# Tuning a minibinder against an aspartate/glutamate racemase family protein

The target is an aspartate/glutamate racemase family protein from Pseudomonadota.

Target sequence: MAEYVLGALRSLAAGGADIAALTGNTPNIVMDRVRPMSPIPIVSAIEATCAEAQRRGVRRVGLLGTVFTMTNTFFKAPFEDRSIQVVVPDDAQIAQIQHKIESELEHGIVTDETRDAFIAIIKDLQTREGIDQVALACTELPLILSDQTSPVPCLDTVEIHVRALIDAVL

Starting binder: MKNIIRYYEGDEVHEDETKEEFIKEFKKNKVIALINVGGDYKEVKKIVKKLAEKEKDIDIVVVIIPL

In silico complex, binder last:
């Protein structure tokens, strides 16, 4: 995996690429191996989100995403290094979020019932853990949650990543 | 293994299939490379769309590495 990513980075750099980002399911696992050897800067969505949370003065962030994102440590570590606590839903709530992403949001199905269920999860995190904001850590969650519908402000990781890429390349 | 390369110059979209090396020389605009690893192509398409909406003076190249 890392060898193929590095090969692509080297070829793209030779062709004139100025910066890169890794997308997809597994790039966060290989990021620590790839970035030190990359001929061009790599802009991480997770690090960009952490920087934005820090800029907003966030101390506790709720994390919503896929099961993979909510249960792994790669998302949490950059935040905790900056003294921002990452809070995830409980196991039943995580399963519900993953199920609705797969069965509804990935197909463009957005219902008030699912929105209310996600809002209830966010309120639960606010009540028991004191989250300041919620990170929307997959591309589907902004279909149903926003600053207008969420009980706390949202960190839209895709939007934040896009802005970080533009800022870094210009 | 063959990577799928799609690149964007302003409003134009080009798609190519390369063996191991990318040899396309980019124009003088700044270039963002998106490397997608075995993921849902929807994510990379959304990032490309948002980049193109926000900044017209960049080029984007997407490399797809299948799992």
């Amino acid at each position: 995996m890392a060898e193929y990513v590095l090969g692509a980075l080297r070829s793209l750099a030779a062709g004139g690429a100025d910066i890169a980002a890794l997308t997809g399911n597994t790039p966060n696992i290989v990021m620590d191996r790839v970035r030190p050897m990359s001929p061009i800067p790599i802009v991480s969505a997770i690090e960009a989100t952490c920087a934005e949370a820090q800029r907003r003065g966030v101390r506790r962030v709720g994390l919503l995403g896929t099961v993979f994102t909510m249960t792994n440590t790669f998302f949490k570590a950059p935040f905790e290094d900056r003294s921002i606590q990452v809070v995830v839903p409980d196991d039943a709530q995580i399963a519900q979020i993953q199920h609705k992403i797969e069965s509804e949001l990935e197909h463009g199905i957005v219902t008030d019932e699912t929105r209310d269920a996600f809002i209830a999860i966010i309120k639960d995190l606010q009540t028991r853990e004191g989250i300041d904001q919620v990170a929307l850590a997959c591309t589907e969650l902004p279909l149903i949650l926003s600053d207008q519908t969420s009980p706390v402000p949202c960190l839209d990781t895709v939007e934040i990543h896009v802005r970080a890429l533009i800022d870094a390349v210009l | 293994m063959k990577n799928i390369i799609r690149y964007y110059e302003g409003d134009e979209v080009h798609e190519d299939e390369t063996k191991e090396e990318f040899i396309k020389e980019f124009k003088k605009n700044k270039v963002i490379a998106l490397i997608n690893v075995g993921g849902d192509y929807k994510e990379v398409k959304k990032i490309v769309k948002k980049l193109a909406e926000k900044e017209k003076d960049i080029d984007i190249v997407v490399v797809i590495i299948p799992l």

Every structure and binding outcome here comes from computed models of the complex, not from measurement.

## 1. I35W, K42N, E43S, E55T

Problem: With the binder replacements I35W, K42N, E43S and E55T, is the variant stronger or weaker than the starting design?

Solution: Predicted to be weaker, so the start remains the running best. W35 keeps its backbone hydrogen bonds but loses packing against target L9 and L12. N42 and S43 give up hydrogen bonds to the target backbone, and T55 loses target L170. Any of these losses could contribute.

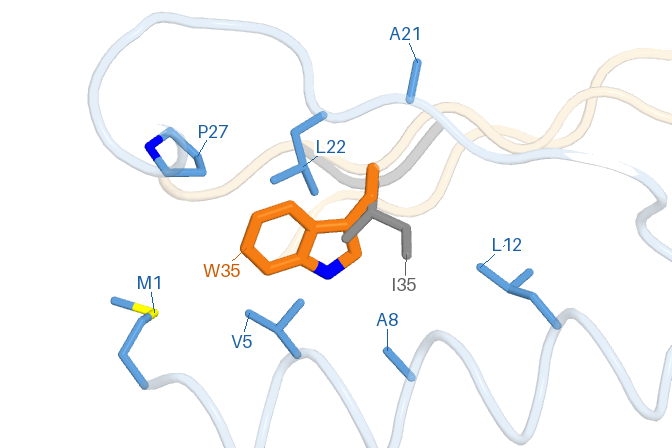
I35W near target A8, L12 and L22, with the old side chain gray, the new one orange and target residues blue. In every panel, a dashed line is a polar contact in that particular model; a bond that most other predictions lack is treated as absent in the text.

## 2. I32M

Problem: Does I32M strengthen or weaken the complex?

Solution: It weakens the modelled complex. Methionine meets the same target residues, I19, L165 and V169, while binder E43 and K46 lose contacts with target T139. Branched isoleucine may suit this strand position better than flexible methionine.

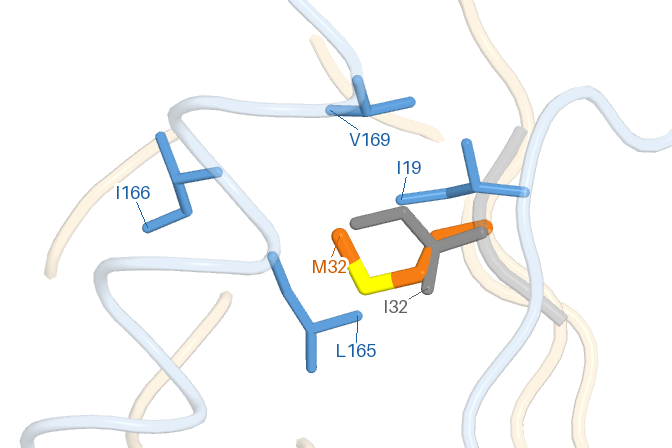
I32M beside target I19, L165 and V169.

## 3. E21H, F22Q, I32N, N36T

Problem: What happens to binding with E21H, F22Q, I32N and N36T?

Solution: Predicted binding gets much weaker, and the binder cannot be placed reliably. Polar side chains at 22 and 32 plausibly suit the target's hydrophobic surface poorly, but no replacement is isolated.

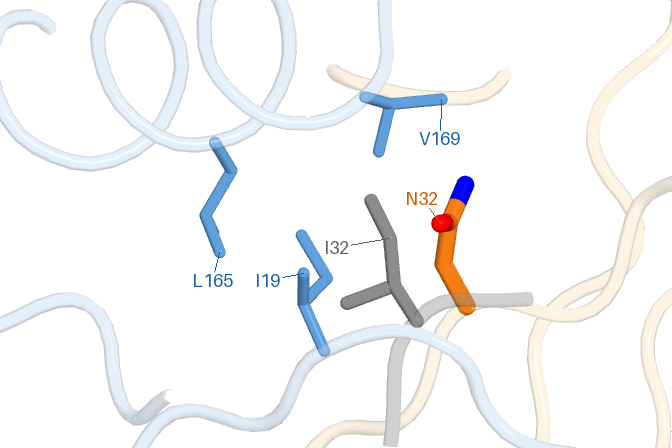
I32N with target I19, L165 and V169.

## 4. A33V

Problem: Does the A33V variant gain or lose affinity?

Solution: Neither; predicted affinity is about the same, and alanine stays. Valine preserves this strand position's packing against target L12 and A20 and its backbone bonds to target I19 and A21, without reaching anything new.

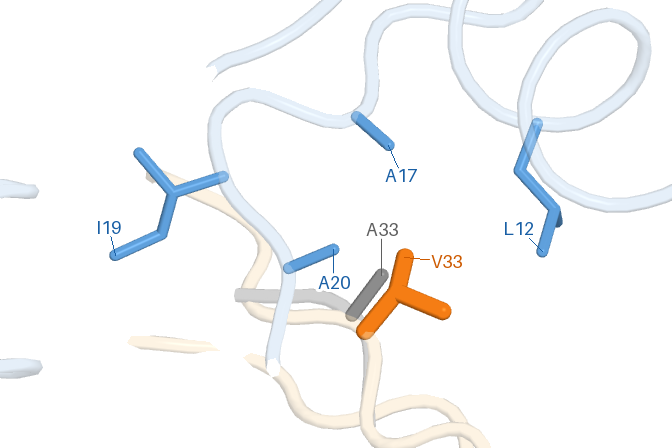
A33V near target L12, I19 and A20.

## 5. L51W

Problem: Relative to the running best, is the L51W variant tighter or looser?

Solution: Far looser, by prediction. From the binder's third helix, leucine rests against target V162 and I166, whereas tryptophan keeps only I166. Binder K50 and K54 also lose packing there, suggesting that the ring is too bulky to fit between the helices.

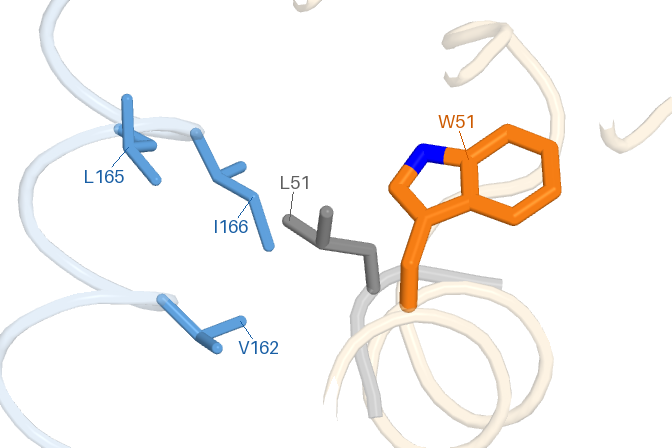
L51W facing target V162, L165 and I166.

## 6. E20L, K30H, E43T, L51Q

Problem: Which better describes the variant with E20L, K30H, E43T and L51Q: stronger or weaker?

Solution: Much weaker in the prediction. H30 adds a hydrogen bond to the backbone of target V169, T43 trades target G24 and T139 for T23, and L20 finds no lasting partner. Q51 largely abandons target V162 and I166, a plausible cause, though the replacements cannot be separated.

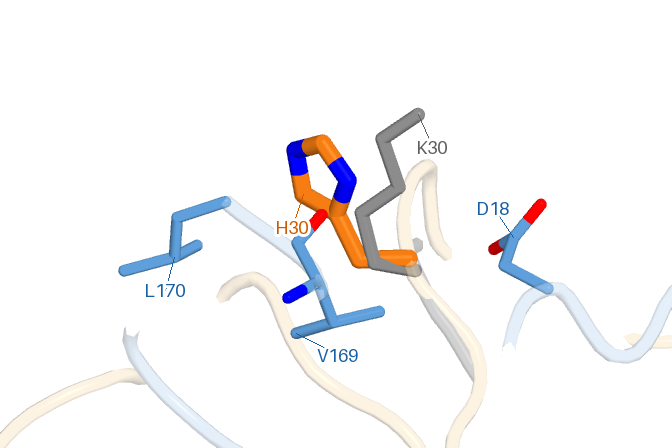
K30H near target D18, V169 and L170.

## 7. F22I, N36Q, K42R, I47V

Problem: Do F22I, N36Q, K42R and I47V strengthen or weaken the complex?

Solution: They are predicted to do neither, and none is kept. R42 adds a salt bridge to target E106 and Q36 adds packing against target T23, while I22 loses target L12 and V47 remains marginal. Gains and losses may cancel, or each may matter little.

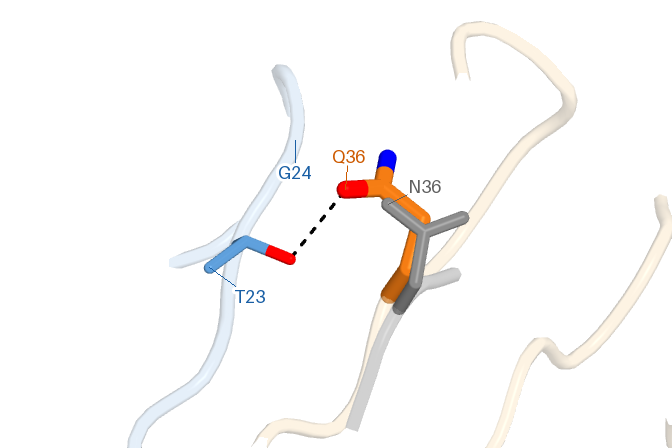
N36Q beside target T23 and G24.

## 8. I35V

Problem: What happens to binding if we go with I35V?

Solution: Predicted binding improves, and this variant becomes the running best. Valine keeps target L9, L22 and the backbone bonds to target A21 and T23, while letting go of A8 and L12. Binder N36 gains a hydrogen bond to the backbone of target G24. Trimming one carbon may let the strand settle more comfortably.

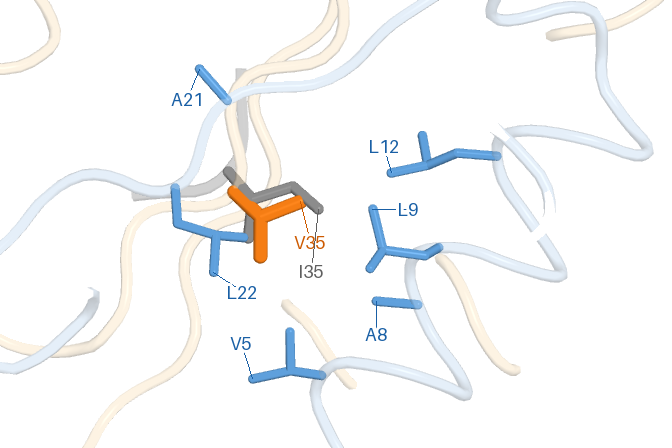
I35V among target A8, L9, L12 and L22.

## 9. V13I

Problem: Does the V13I variant gain or lose affinity?

Solution: Neither; computed affinity holds level, so valine stays. On the binder's first helix, isoleucine keeps target A8 and also reaches L12, with no evident benefit.

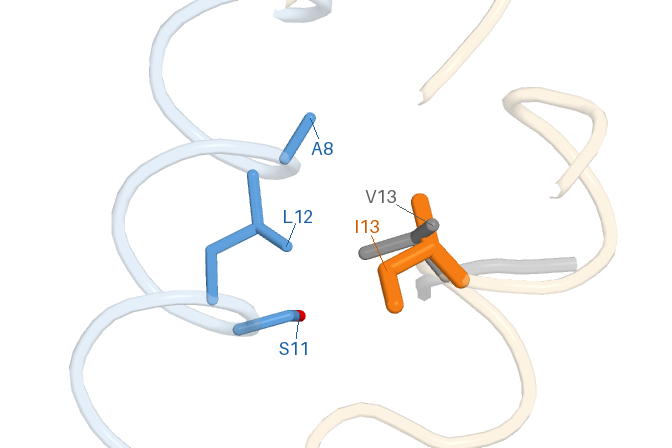
V13I near target A8, S11 and L12.

## 10. H14R

Problem: Is the H14R variant tighter or looser than the running best?

Solution: Neither; expected affinity roughly matches. Histidine on the first helix lies against target Y4 and G7, and arginine retains only Y4, so the glycine contact appears dispensable.

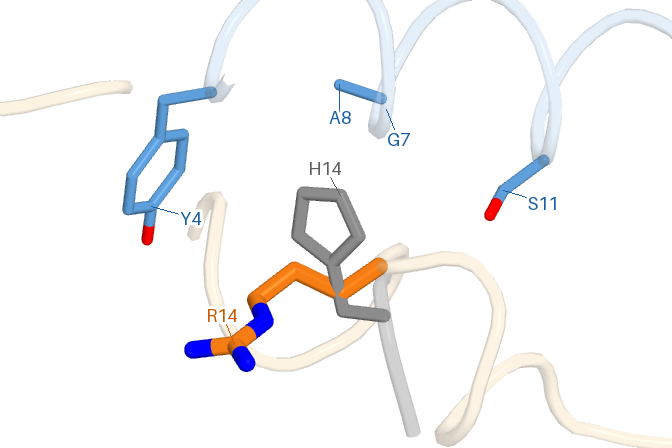
H14R beside target Y4 and G7.

## 11. V63F

Problem: Does V63F make a stronger binder or a weaker one?

Solution: Neither; it is predicted to bind equivalently and is not kept. From the third strand, phenylalanine holds target L12 and adds A8. There seems to be room for a ring, but little reward.

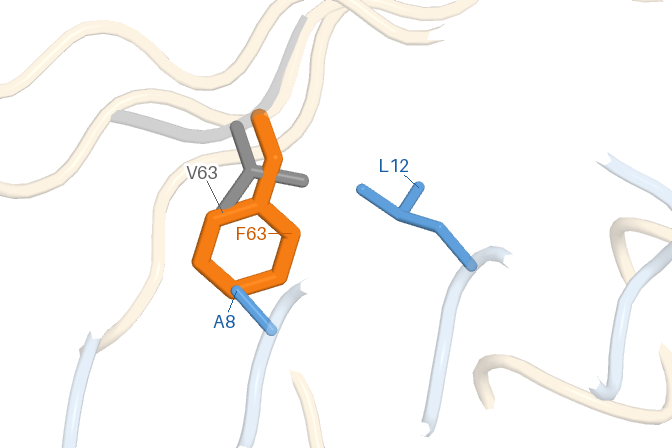
V63F against target A8 and L12.

## 12. G10R

Problem: Does G10R strengthen or weaken the complex?

Solution: It does neither in the model. Glycine only grazes target Y4, and arginine makes no consistent contact, as might be expected at the edge of an interface.

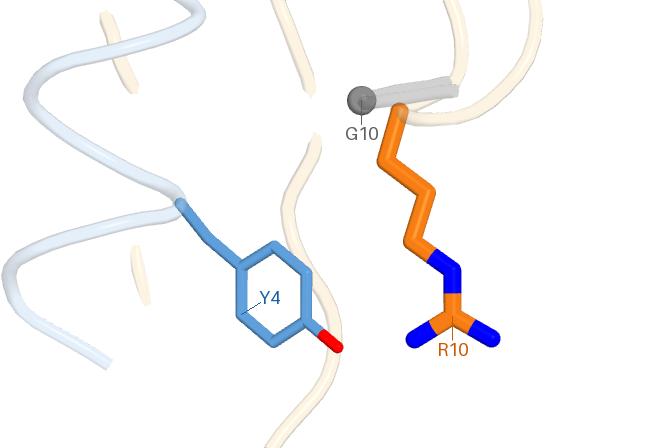
G10R near target Y4.

## 13. I23L

Problem: What happens to binding with I23L?

Solution: Predicted binding is roughly unchanged, and isoleucine stays. Leucine on the second helix keeps target G15 and adds L12, which other binder residues may already cover well enough.

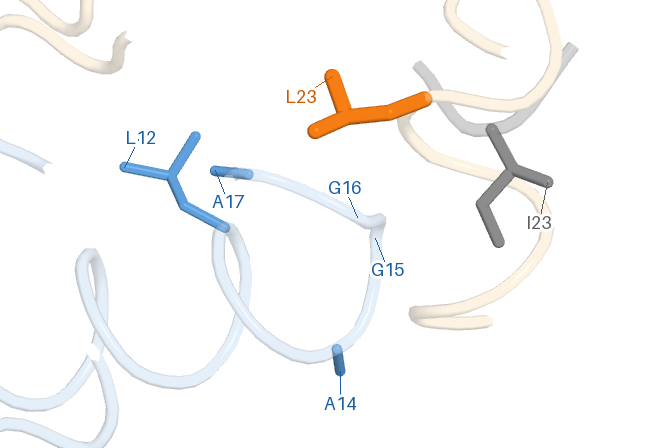
I23L near target L12 and G15.

## 14. F22Y, L34K, I47T, D57E

Problem: With F22Y, L34K, I47T and D57E, is affinity gained or lost?

Solution: Predicted affinity falls sharply, and no dependable bound arrangement emerges. Binder L34 and I47 originally lie near target L165 and V162, respectively. Charge and polarity could be costly in that hydrophobic setting, or could disturb the binder's fold, but there are no new contacts to check.

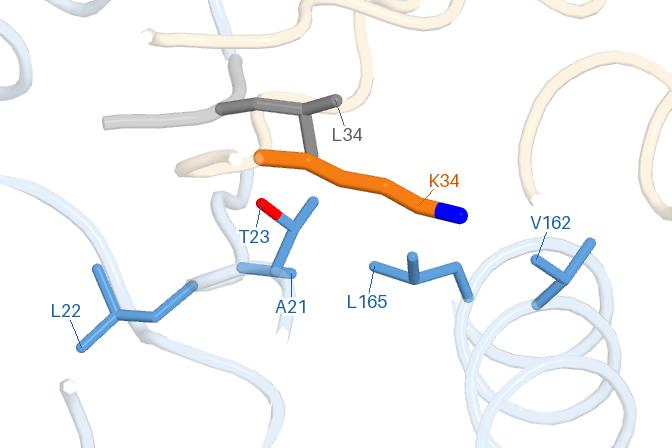
L34K with target A21, T23 and L165.

## 15. V35F

Problem: Relative to the running best, is the V35F variant tighter or looser?

Solution: Predicted to be looser. Phenylalanine keeps valine's contacts and adds target A8, L12 and A20, yet binder A33 and V63 both lose target L12. The ring probably crowds its neighbours, so touching more residues need not mean fitting better.

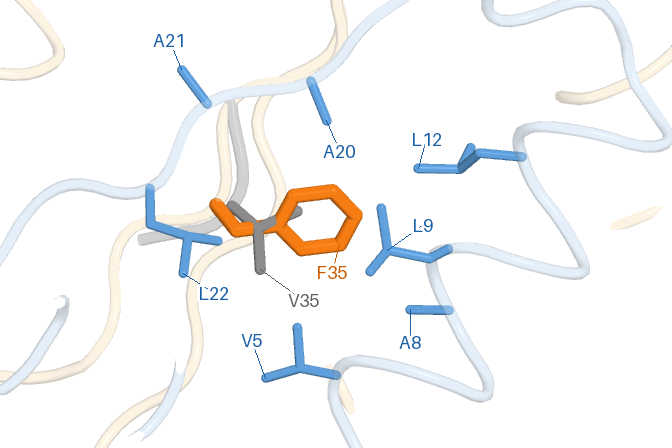
V35F among target A8, L9, L12, A20 and L22.

## 16. G10V, K19Q, L34Y, N36Q

Problem: Which better describes the variant with G10V, K19Q, L34Y and N36Q: stronger or weaker?

Solution: Stronger, by prediction, and all four join I35V in the running best. Y34 lies against target A21, T23 and L165, where leucine made only glancing contact. Q19 exchanges packing against target A14 for hydrogen bonds to the backbone of target S11 and G15. Q36 keeps the bond to target T23 and adds packing there, but loses the bond to G24. V10 remains peripheral. The broad ring at 34 and the amide at 19 are plausible contributors, though neither is tested alone.

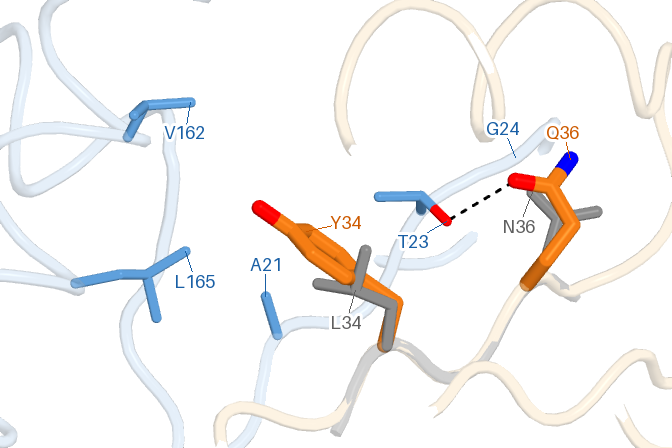
L34Y and N36Q near target A21, T23, G24 and L165.

## 17. V35M, G38L, E43S, E55Y

Problem: Do V35M, G38L, E43S and E55Y strengthen or weaken the complex?

Solution: They greatly weaken the predicted complex. M35 swaps target A8 for L12, Y55 loses target L170, and L38 and S43 hardly engage. Binder K54 also loses its salt bridge to target E159. A longer side chain at 35 again accompanies a loss, though the blame may be shared.

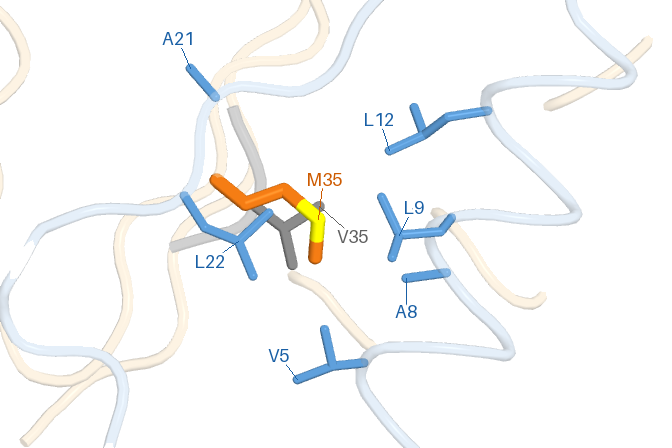
V35M among target A8, L9, L12 and L22.

## 18. H14L, V31H, V35F, K50F

Problem: What happens to binding with H14L, V31H, V35F and K50F?

Solution: Computed binding gets much weaker. L14 loses the hydrogen bond to target S11, F50 forfeits the salt bridge to target E159, and H31 trades packing against target A17 for a bond to the G16 backbone. F35 again spreads onto target L12 and A20. Already unfavorable alone, it probably explains part of the drop.

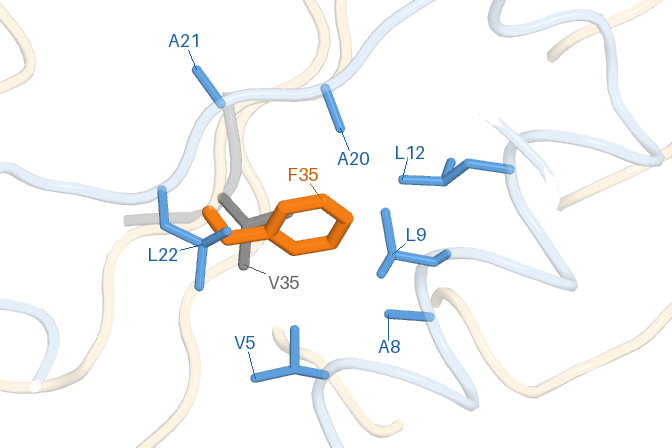
V35F beside target L9, L12, A20 and L22.

## 19. F22I

Problem: Does the F22I variant gain or lose affinity?

Solution: Neither; predicted affinity is about the same, and phenylalanine stays. Isoleucine on the second helix keeps target G15 but loses L12, suggesting that the ring is not essential.

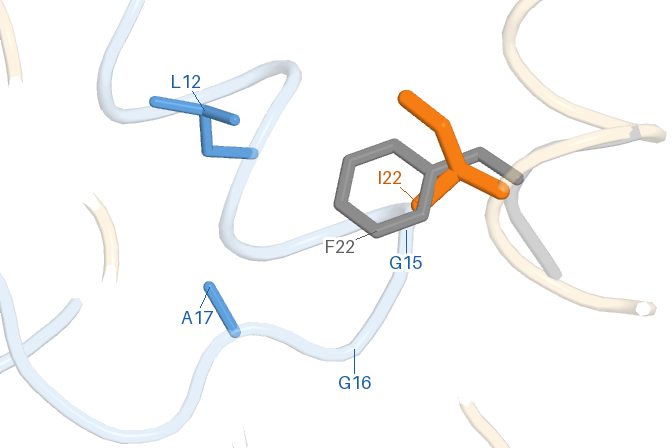
F22I near target L12, G15 and G16.

## What this target wants from a binder

The overall best is variant 16, which carries G10V, K19Q, L34Y, I35V and N36Q. It has a confidently modelled interface and is predicted to bind better than the start.

Final binder: MKNIIRYYEVDEVHEDETQEEFIKEFKKNKVIAYVQVGGDYKEVKKIVKKLAEKEKDIDIVVVIIPL

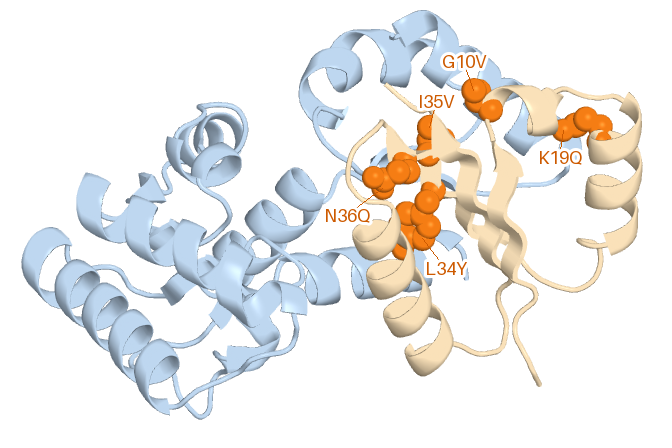
The final complex, with the target pale blue, the binder pale orange and the side chains that differ from the start as orange spheres.

The predictions favor a binder strand, residues 31 to 37, that pairs its backbone with target D18 to N25. Along it they prefer isoleucine at 32, facing target I19, L165 and V169, and compact valine at 35, facing target L9 and L22. Binder Y34 and Q36 beside target T23 are favored as part of a set with V10 and Q19.

On the binder's third helix, the models favor leucine at 51 against target V162 and I166, and the best design retains lysines at 50 and 54 that pair with target E159. Binder positions 10, 13, 14, 22, 23, 33 and 63 each tolerate the single replacement tried, without a predicted gain.

The predictions argue against larger side chains at 35, tryptophan at 51 and methionine at 32. Less certainly, since the evidence comes from combined replacements, they also discourage putting charged or strongly polar side chains at 32, 34, 47 and 51.